# Tuning a minibinder against a GCN5-related N-acetyltransferase

The target was a GCN5-related N-acetyltransferase from Actinomycetes, or possibly one domain of it: MHIGLRRLDEPLLAALCDTAAAGADPLEVMPPVPGPPGWTVRRRAAFVAFHRERSVAAPRPVERTWAVVVDGEVAGAARLEPVDGGEEAGIWLARPWRGRGVGATVLRMLVERADGPVVAETTADNGAAVAVLRGLGAGVTVEGDAVHARWGRAAGRPRSDAGRAVLAAGDRTGGRCSPPGPG

The starting design was a 72-residue minibinder: MRSRSRRERILRIKLEELKRMLKALVEAGELTEEEAEEMFEQAEKNPRVRKRIFREVLRRYERLEERLRRRR

Here is the predicted structure of the unmutated complex.
């Protein structure tokens, strides 16, 4: 199984939207949009607009965003967003790719690409994600419903674009979305 | 217990901040009232999406503040 990260561009964003619609709940991968349940036309358009505003063709990108590609298929998204003192990592995977170690590998790749310390957050009820975070060597703290993971110290200056990441709720299905490991 | 009460207090503070930002975004025409209400409701009731909502709203709010500052 070959896992890679490809910088998001317009063709990859279109494929990512299809992946999200087929394998994720909208609330897991985009801000809430009014309407009936599911992947409405409005939500597909909002998903594309969301990524355009944050990174794809944005004049002032707030994050670096990649498509997660597994054996040539778009499986999800990954991002690094500059924050005070480092970067925040985030991943979501479509359901078929969860629980296979893809998330842990992708998070390791993100930490390797970061320009300094990395943070990530998940929810306390996601014990699988928390265990992967600890297994990758993150310092983990729990604050209410939030679990915060941290790798490294502020050693270098980030060269990266902006973006704040949230681990996808797809962890709920037993998938592992995790902060970084060794490269 | 005590840890649960602290969690609830922190969440309440964050939700008050979120409501203020959403109101500003609606007044600026960045969101409809319907969109803001949906964002707030989901942030309040759904822990899995809460963090993402806070971050997206904060990002939009900071961009709004930057635009307003530049117009001054």
């Amino acid at each position: 199984m070959h896992i890679g990260l490809r910088r998001l561009d317009e063709p990859l964003l279109a494929a990512l939207c299809d992946t999200a619609a087929a394998g994720a709940d909208p609330l897991e991968v985009m801000p809430p949009v009014p309407g009936p349940p599911g992947w409405t036309v409005r939500r597909r358009a909002a998903f594309v607009a969301f990524h355009r505003e944050r990174s794809v063709a944005a004049p002032r990108p707030v994050e670096r965003t990649w498509a997660v590609v597994v054996d040539g298929e778009v499986a999800g998204a990954a991002r690094l967003e500059p924050v005070d003192g480092g970067e925040e990592a985030g991943i979501w995977l479509a359901r078929p790719w969860r629980g296979r170690g893809v998330g842990a590998t992708v998070l390791r790749m993100l930490v390797e690409r970061a320009d300094g310390p990395v943070v990530a957050e998940t929810t306390a009820d996601n014990g699988a994600a928390v265990a992967v975070l600890r297994g990758l060597g993150a310092g983990v703290t729990v604050e209410g419903d939030a679990v915060h993971a941290r790798w490294g110290r502020a050693a270098g200056r980030p060269r990266s674009d902006a973006g704040r990441a949230v681990l996808a709720a797809g962890d709920r299905t037993g998938g592992r979305c995790s902060p970084p490991g060794p490269g | 217990m005590r840890s649960r009460s602290r969690r609830e207090r922190i969440l309440r503070i964050k939700l008050e901040e979120l409501k203020r930002m959403l109101k500003a975004l609606v007044e600026a025409g960045e969101l409809t009232e319907e969109e803001a209400e949906e964002m707030f409701e989901q942030a309040e009731k759904n822990p899995r999406v809460r963090k993402r909502i806070f971050r997206e709203v904060l990002r939009r709010y900071e961009r709004l503040e930057e635009r307003l500052r530049r117009r001054r």

All structures and binding effects described here were predicted by computation, and none was measured.

The site combined a proline-rich loop with a charged surface. The binder's second and third helices lay against target Leu27, Pro32 and Pro34, and binder Glu35 paired with target Arg42. The third helix also reached target Glu88 and Glu121, in strands, and Glu53 and Arg54, in a helix. Each trial began from the best design so far, called the parent sequence, and was compared with it.

## Trial 1: Glu38Ala/Arg59Tyr

Binder Glu38, in the second helix, rested on target Pro32 and Pro34, while binder Arg59, in the third, sat near the like charge of target Arg54. Changing them to alanine and tyrosine was expected to hurt binding. The variant had no reliable pose, so neither change could be singled out.

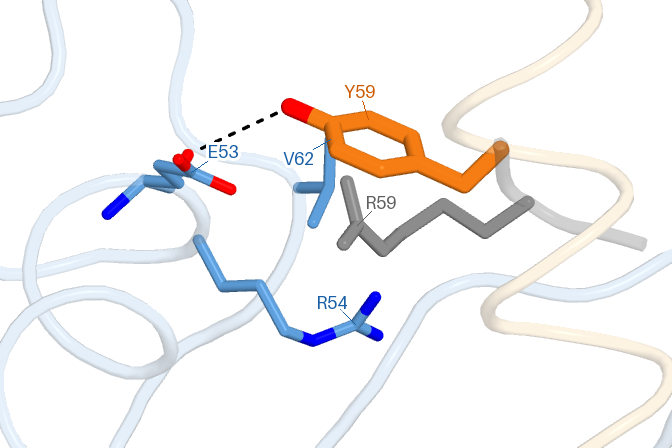
Arg59Tyr is shown with the old side chain in gray, the new one in orange, and target Glu53, Arg54 and Val62 in blue. Throughout, dashed lines are the polar contacts of just the one model drawn; only those that persist from model to model count as bonds in the text.

## Trial 2: Leu58Pro

Proline replaced binder Leu58, a third-helix residue with no consistent target contact. This was expected to hurt, and the binder's placement became uncertain. Proline lacks the backbone hydrogen that helices rely on, so it probably disrupted a helix carrying much of the interface.

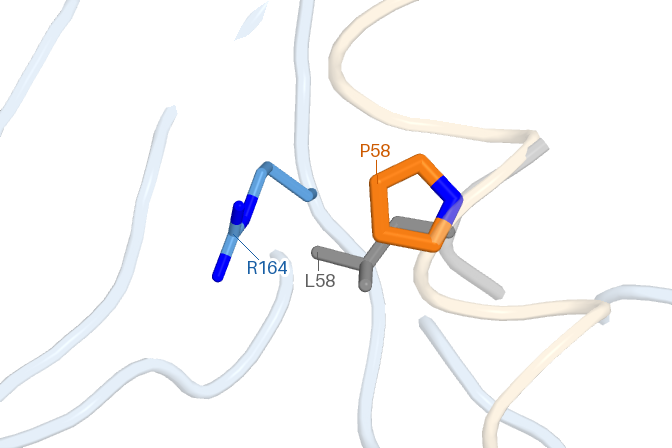
Leu58Pro is laid onto the parent's pose, near target Arg164.

## Trial 3: Arg48Ser/Arg52Ile

Serine replaced binder Arg48, in a loop near target Arg172, and isoleucine replaced binder Arg52, which hydrogen-bonded from the third helix to the backbone of target Met30. Together they were expected to hurt. No dependable arrangement emerged to show which change mattered.

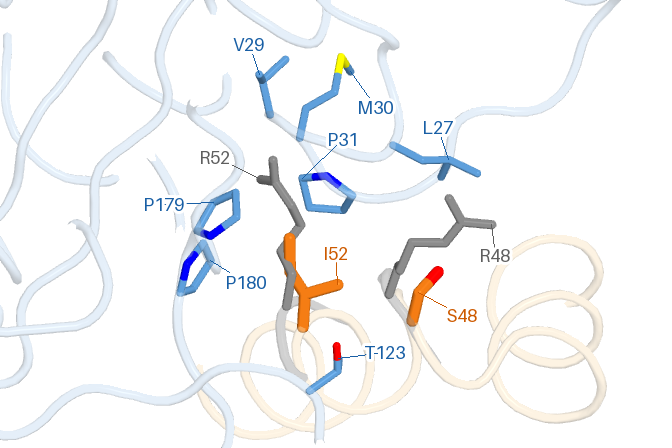
Arg48Ser/Arg52Ile appears with target Leu27, Met30, Pro31 and Thr123.

## Trial 4: Glu38Val/Glu56Gln

This trial removed the charges of binder Glu38, on the target's proline loop, and binder Glu56, which formed a salt bridge with target Arg54 close to target Glu53. The pair was expected to hurt binding. Losing the salt bridge may have contributed, but the pose was too uncertain to tell.

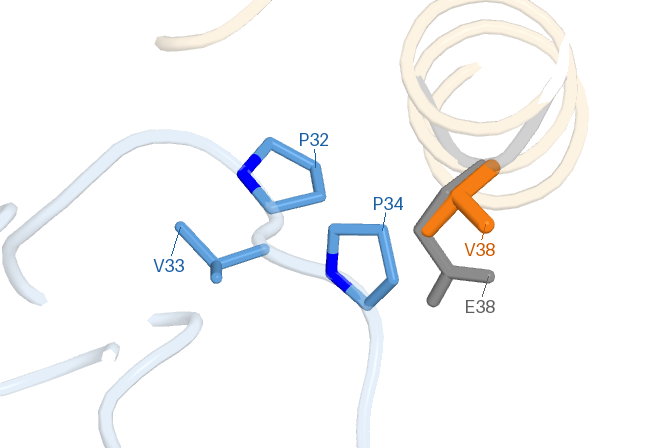
Glu38Val is overlaid on the parent's pose beside target Pro32, Val33 and Pro34.

## Trial 5: Arg52Leu

Binder Arg52, with its hydrogen bond to the backbone of target Met30, became leucine. The change was expected to make little difference, and the parent sequence stayed. In a shifted pose, leucine nestled against target Met30 and Pro31, suggesting that nonpolar contact could roughly make up for the hydrogen bond.

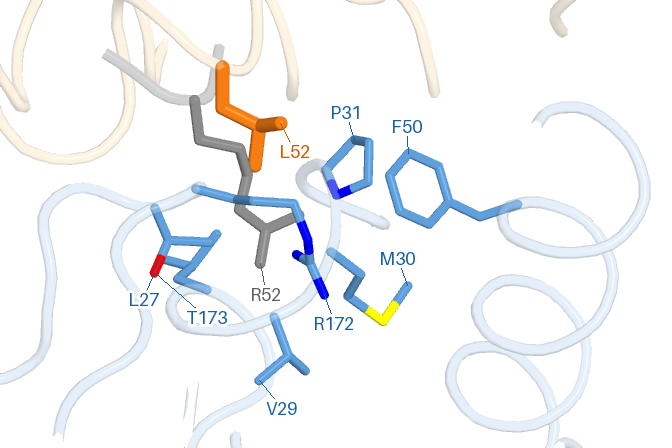
Arg52Leu is shown among target Leu27, Met30, Pro31 and Phe50.

## Trial 6: Gln42Tyr

In the second helix, binder Gln42 lay against target Leu27 and Pro32. A tyrosine there was expected to hurt badly. The binder no longer settled convincingly on the target, perhaps because the rigid ring was too bulky for the space glutamine had filled.

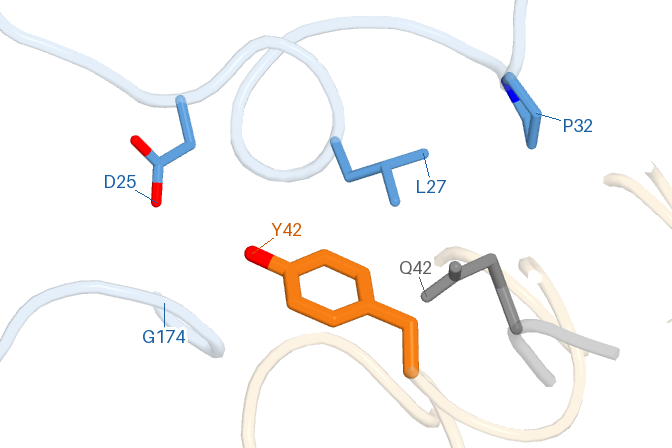
Gln42Tyr appears beside target Asp25, Leu27 and Pro32.

## Trial 7: Arg59Phe

Phenylalanine replaced binder Arg59, the positive neighbor of target Arg54. This was expected to help, and the variant became the parent sequence.

The ring lay against target Glu53 and Val62. The pose moved, and new salt bridges joined binder Lys51 to target Glu88 and binder Arg63 to target Glu53. The gain likely came from trading repulsion for packing. The similar tyrosine in trial 1 may have been undone by its hydroxyl or by the accompanying Glu38Ala.

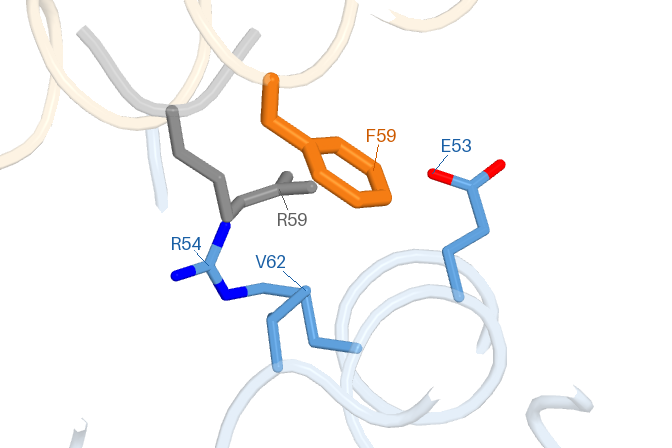
Arg59Phe is drawn with target Glu53, Arg54 and Val62.

## Trial 8: Glu38Arg/Phe59Trp

Binder Glu38, on target Pro32 and Pro34, had its charge reversed, and binder Phe59, on target Glu53 and Val62, became the larger tryptophan. The combination was expected to hurt severely, and it left no trustworthy pose. Tryptophan may have been too big, or arginine ill-suited to the proline loop.

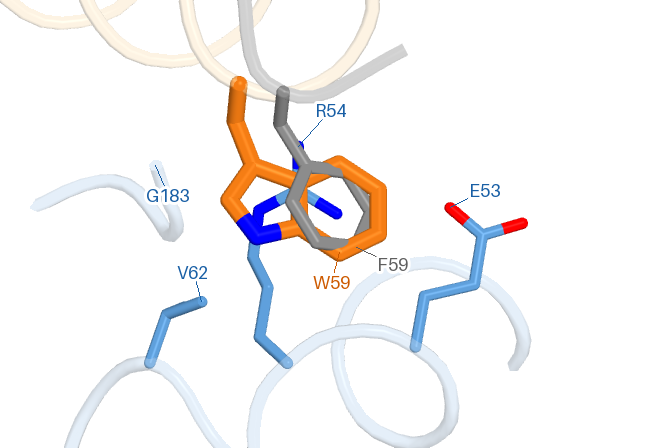
Phe59Trp is shown next to target Glu53, Arg54 and Val62.

## Trial 9: Glu35Ile/Pro47Trp

Binder Glu35 touched target Pro34 and paired with target Arg42, whereas the binder's loop residue Pro47 had no lasting contact. Isoleucine and tryptophan in their places were expected to hurt.

In the altered pose, isoleucine still touched target Pro34 and tryptophan reached target Thr123. However, the salt bridge was gone, and binder Arg52 lost contact with target Pro31. Those losses plausibly outweighed the added packing.

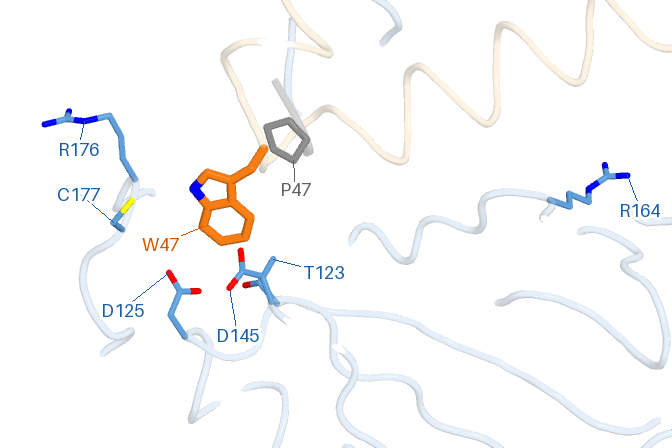
Pro47Trp appears with target Thr123, Asp125 and Asp145.

## Trial 10: Lys51His/Ile53Val

Both changes fell in the third helix, where binder Lys51 paired with target Glu88 and binder Ile53 rested on target Pro32. They were expected to help greatly, and both were carried forward.

Histidine hydrogen-bonded to target Glu88 and touched target Arg164 and Val166, while valine kept the proline contact. As the pose adjusted, binder Val49 met target Pro32 and binder Arg52 met target Glu28, though a salt bridge from binder Glu66 to target Arg60 was lost. Shorter side chains may have let the helix seat better, but their contributions were not separated.

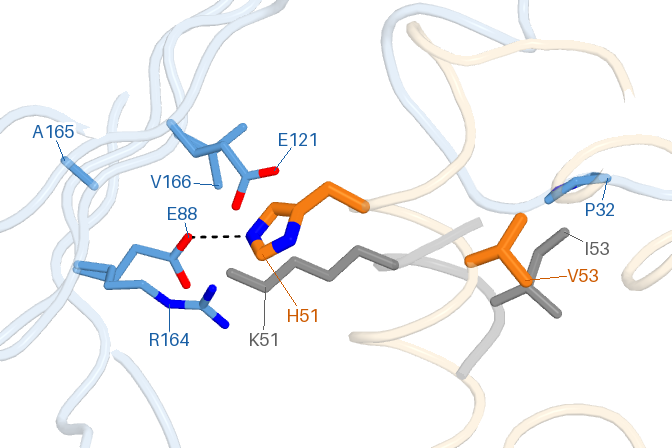
Lys51His/Ile53Val is shown with target Pro32, Glu88, Glu121, Arg164 and Val166.

## Trial 11: His51Lys/Phe59Arg

Binder His51, bonded to target Glu88, and binder Phe59, against target Glu53, Arg54 and Val62, returned to their starting identities. This reversal was expected to hurt a great deal.

Lysine paired with target Glu121 and arginine with target Glu81, but the arginine again sat near target Arg54. The binder shifted and lost contacts with target Glu28, Met30 and Pro32. Evidently the salt bridges did not compensate, and Ile53Val alone could not sustain the gains.

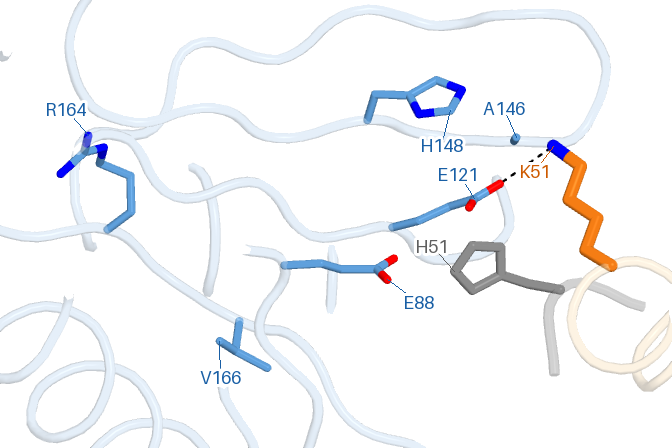
His51Lys is drawn near target Glu88, Glu121, Arg164 and Val166.

## Trial 12: Glu38Val/Arg52Met

Valine replaced binder Glu38 on the proline loop. Methionine replaced binder Arg52, which by now hydrogen-bonded to the backbone of target Leu27 and Glu28 and touched target Met30 and Pro31. The pair was expected to help and entered the parent sequence.

Valine retained target Pro32 and Pro34, while methionine lay against target Met30, Pro31 and Phe50. In the new pose, binder Glu66 regained target Arg60 and binder His51 left target Val166. Flexible methionine may have filled this nonpolar patch better than leucine had, although valine or the intervening changes could also explain the difference.

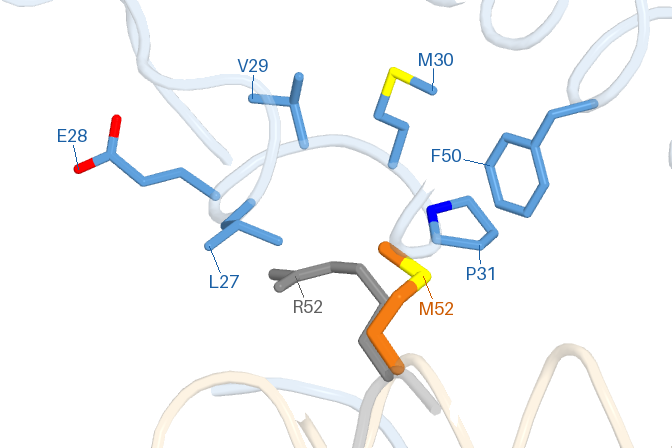
Arg52Met appears among target Leu27, Glu28, Met30, Pro31 and Phe50.

## Trial 13: Met52Asp/Arg70Gln

Binder Met52, on target Met30, Pro31 and Phe50, became aspartate, and binder Arg70, near the like charge of target Arg60, became glutamine. These changes were expected to hurt sharply, and no reliable pose remained. A short, charged side chain in a nonpolar patch was the likelier cause, though it was not tested alone.

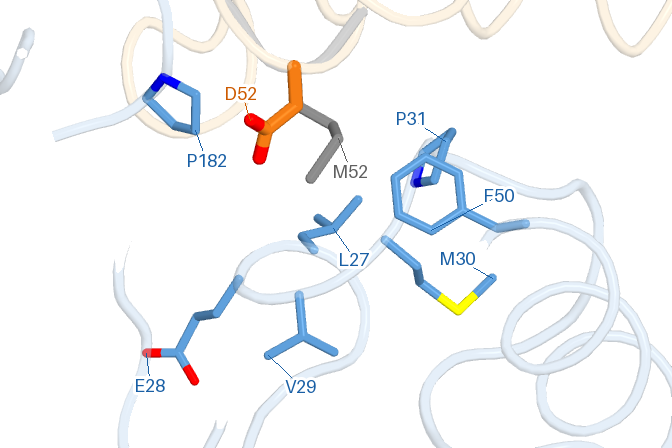
Met52Asp is laid onto the parent's pose beside target Met30, Pro31 and Phe50.

## Trial 14: Ser3Tyr/Arg55Tyr

Binder Ser3, in the first helix, made no regular target contact. Binder Arg55, in the third, formed salt bridges with target Glu63 and Glu81, close to target Arg54 and Arg79. Tyrosines at both positions were expected to hurt substantially.

Binder Tyr3 found no steady partner, while Tyr55 hydrogen-bonded to target Arg54 and Glu81. The pose shifted, separating binder Met52 from target Phe50 and binder Glu66 from target Arg60. Hydrogen bonds were probably a poor substitute for the charge pairing.

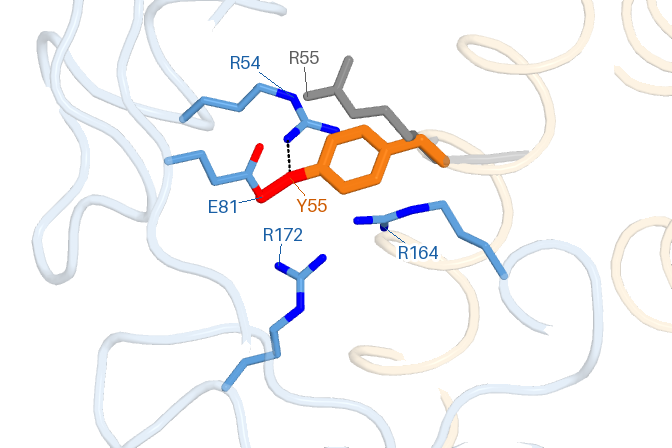
Arg55Tyr is shown near target Arg54 and Glu81, with the old binder laid onto the new pose.

## Trial 15: Arg55Val

Binder Arg55, the partner of target Glu63 and Glu81, became valine. On its own, this was expected to hurt greatly. Valine touched target Gly163 and Arg164 in a displaced pose, while binder Arg48 lost target Thr123 and binder Met52 lost target Phe50. Arginine's reach and charge seemed to hold the wider interface in place.

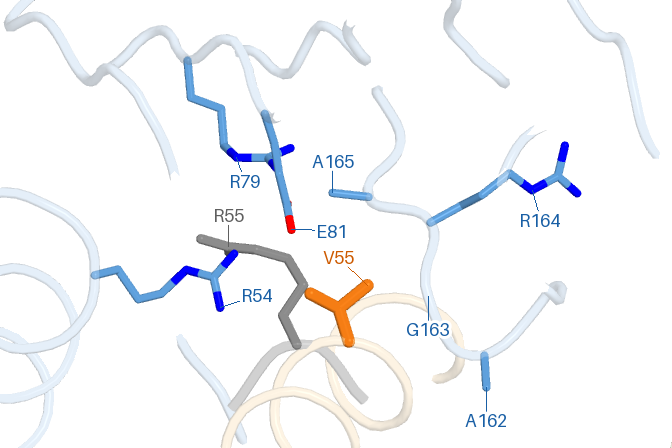
Arg55Val appears with target Arg54, Arg79, Glu81, Gly163 and Arg164.

## The final design

The best design came from trial 12. It carried Glu38Val/Lys51His/Arg52Met/Ile53Val/Arg59Phe, had a confidently modelled interface, and was predicted to bind far better than the start.

Its sequence was: MRSRSRRERILRIKLEELKRMLKALVEAGELTEEEAEVMFEQAEKNPRVRHMVFREVLFRYERLEERLRRRR

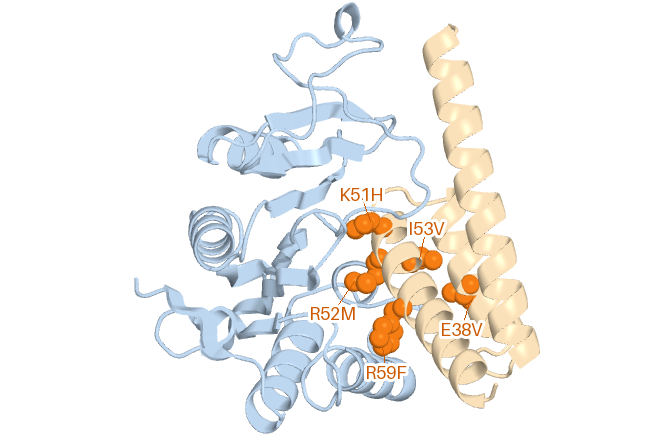
The whole final complex shows the target in pale blue, the binder in pale orange, and side chains that differ from the start as orange spheres.

## What this target wants

The predictions favored a binder whose third helix carried most of the interface. On the charged surface, they favored arginine at binder position 55 for target Glu63 and Glu81, and phenylalanine at 59 against target Glu53, Arg54 and Val62. Single changes supported both choices. Binder His51, which finally hydrogen-bonded to target Glu88 and Glu121, was tested only in combination.

Around the proline loop, the preferred side chains were uncharged: binder Met52 against target Met30, Pro31 and Phe50, and binder Val38, Gln42, Val49 and Val53 around target Pro32. The changes at 38, 52 and 53 likewise improved the design only as parts of pairs.

The predictions argued against proline within the binder's third helix, a bulky ring at 42, an uncharged residue at 55 and arginine at 59. More tentatively, they disfavored aspartate at 52, arginine at 38 combined with tryptophan at 59, and giving up the glutamates at 35 and 56.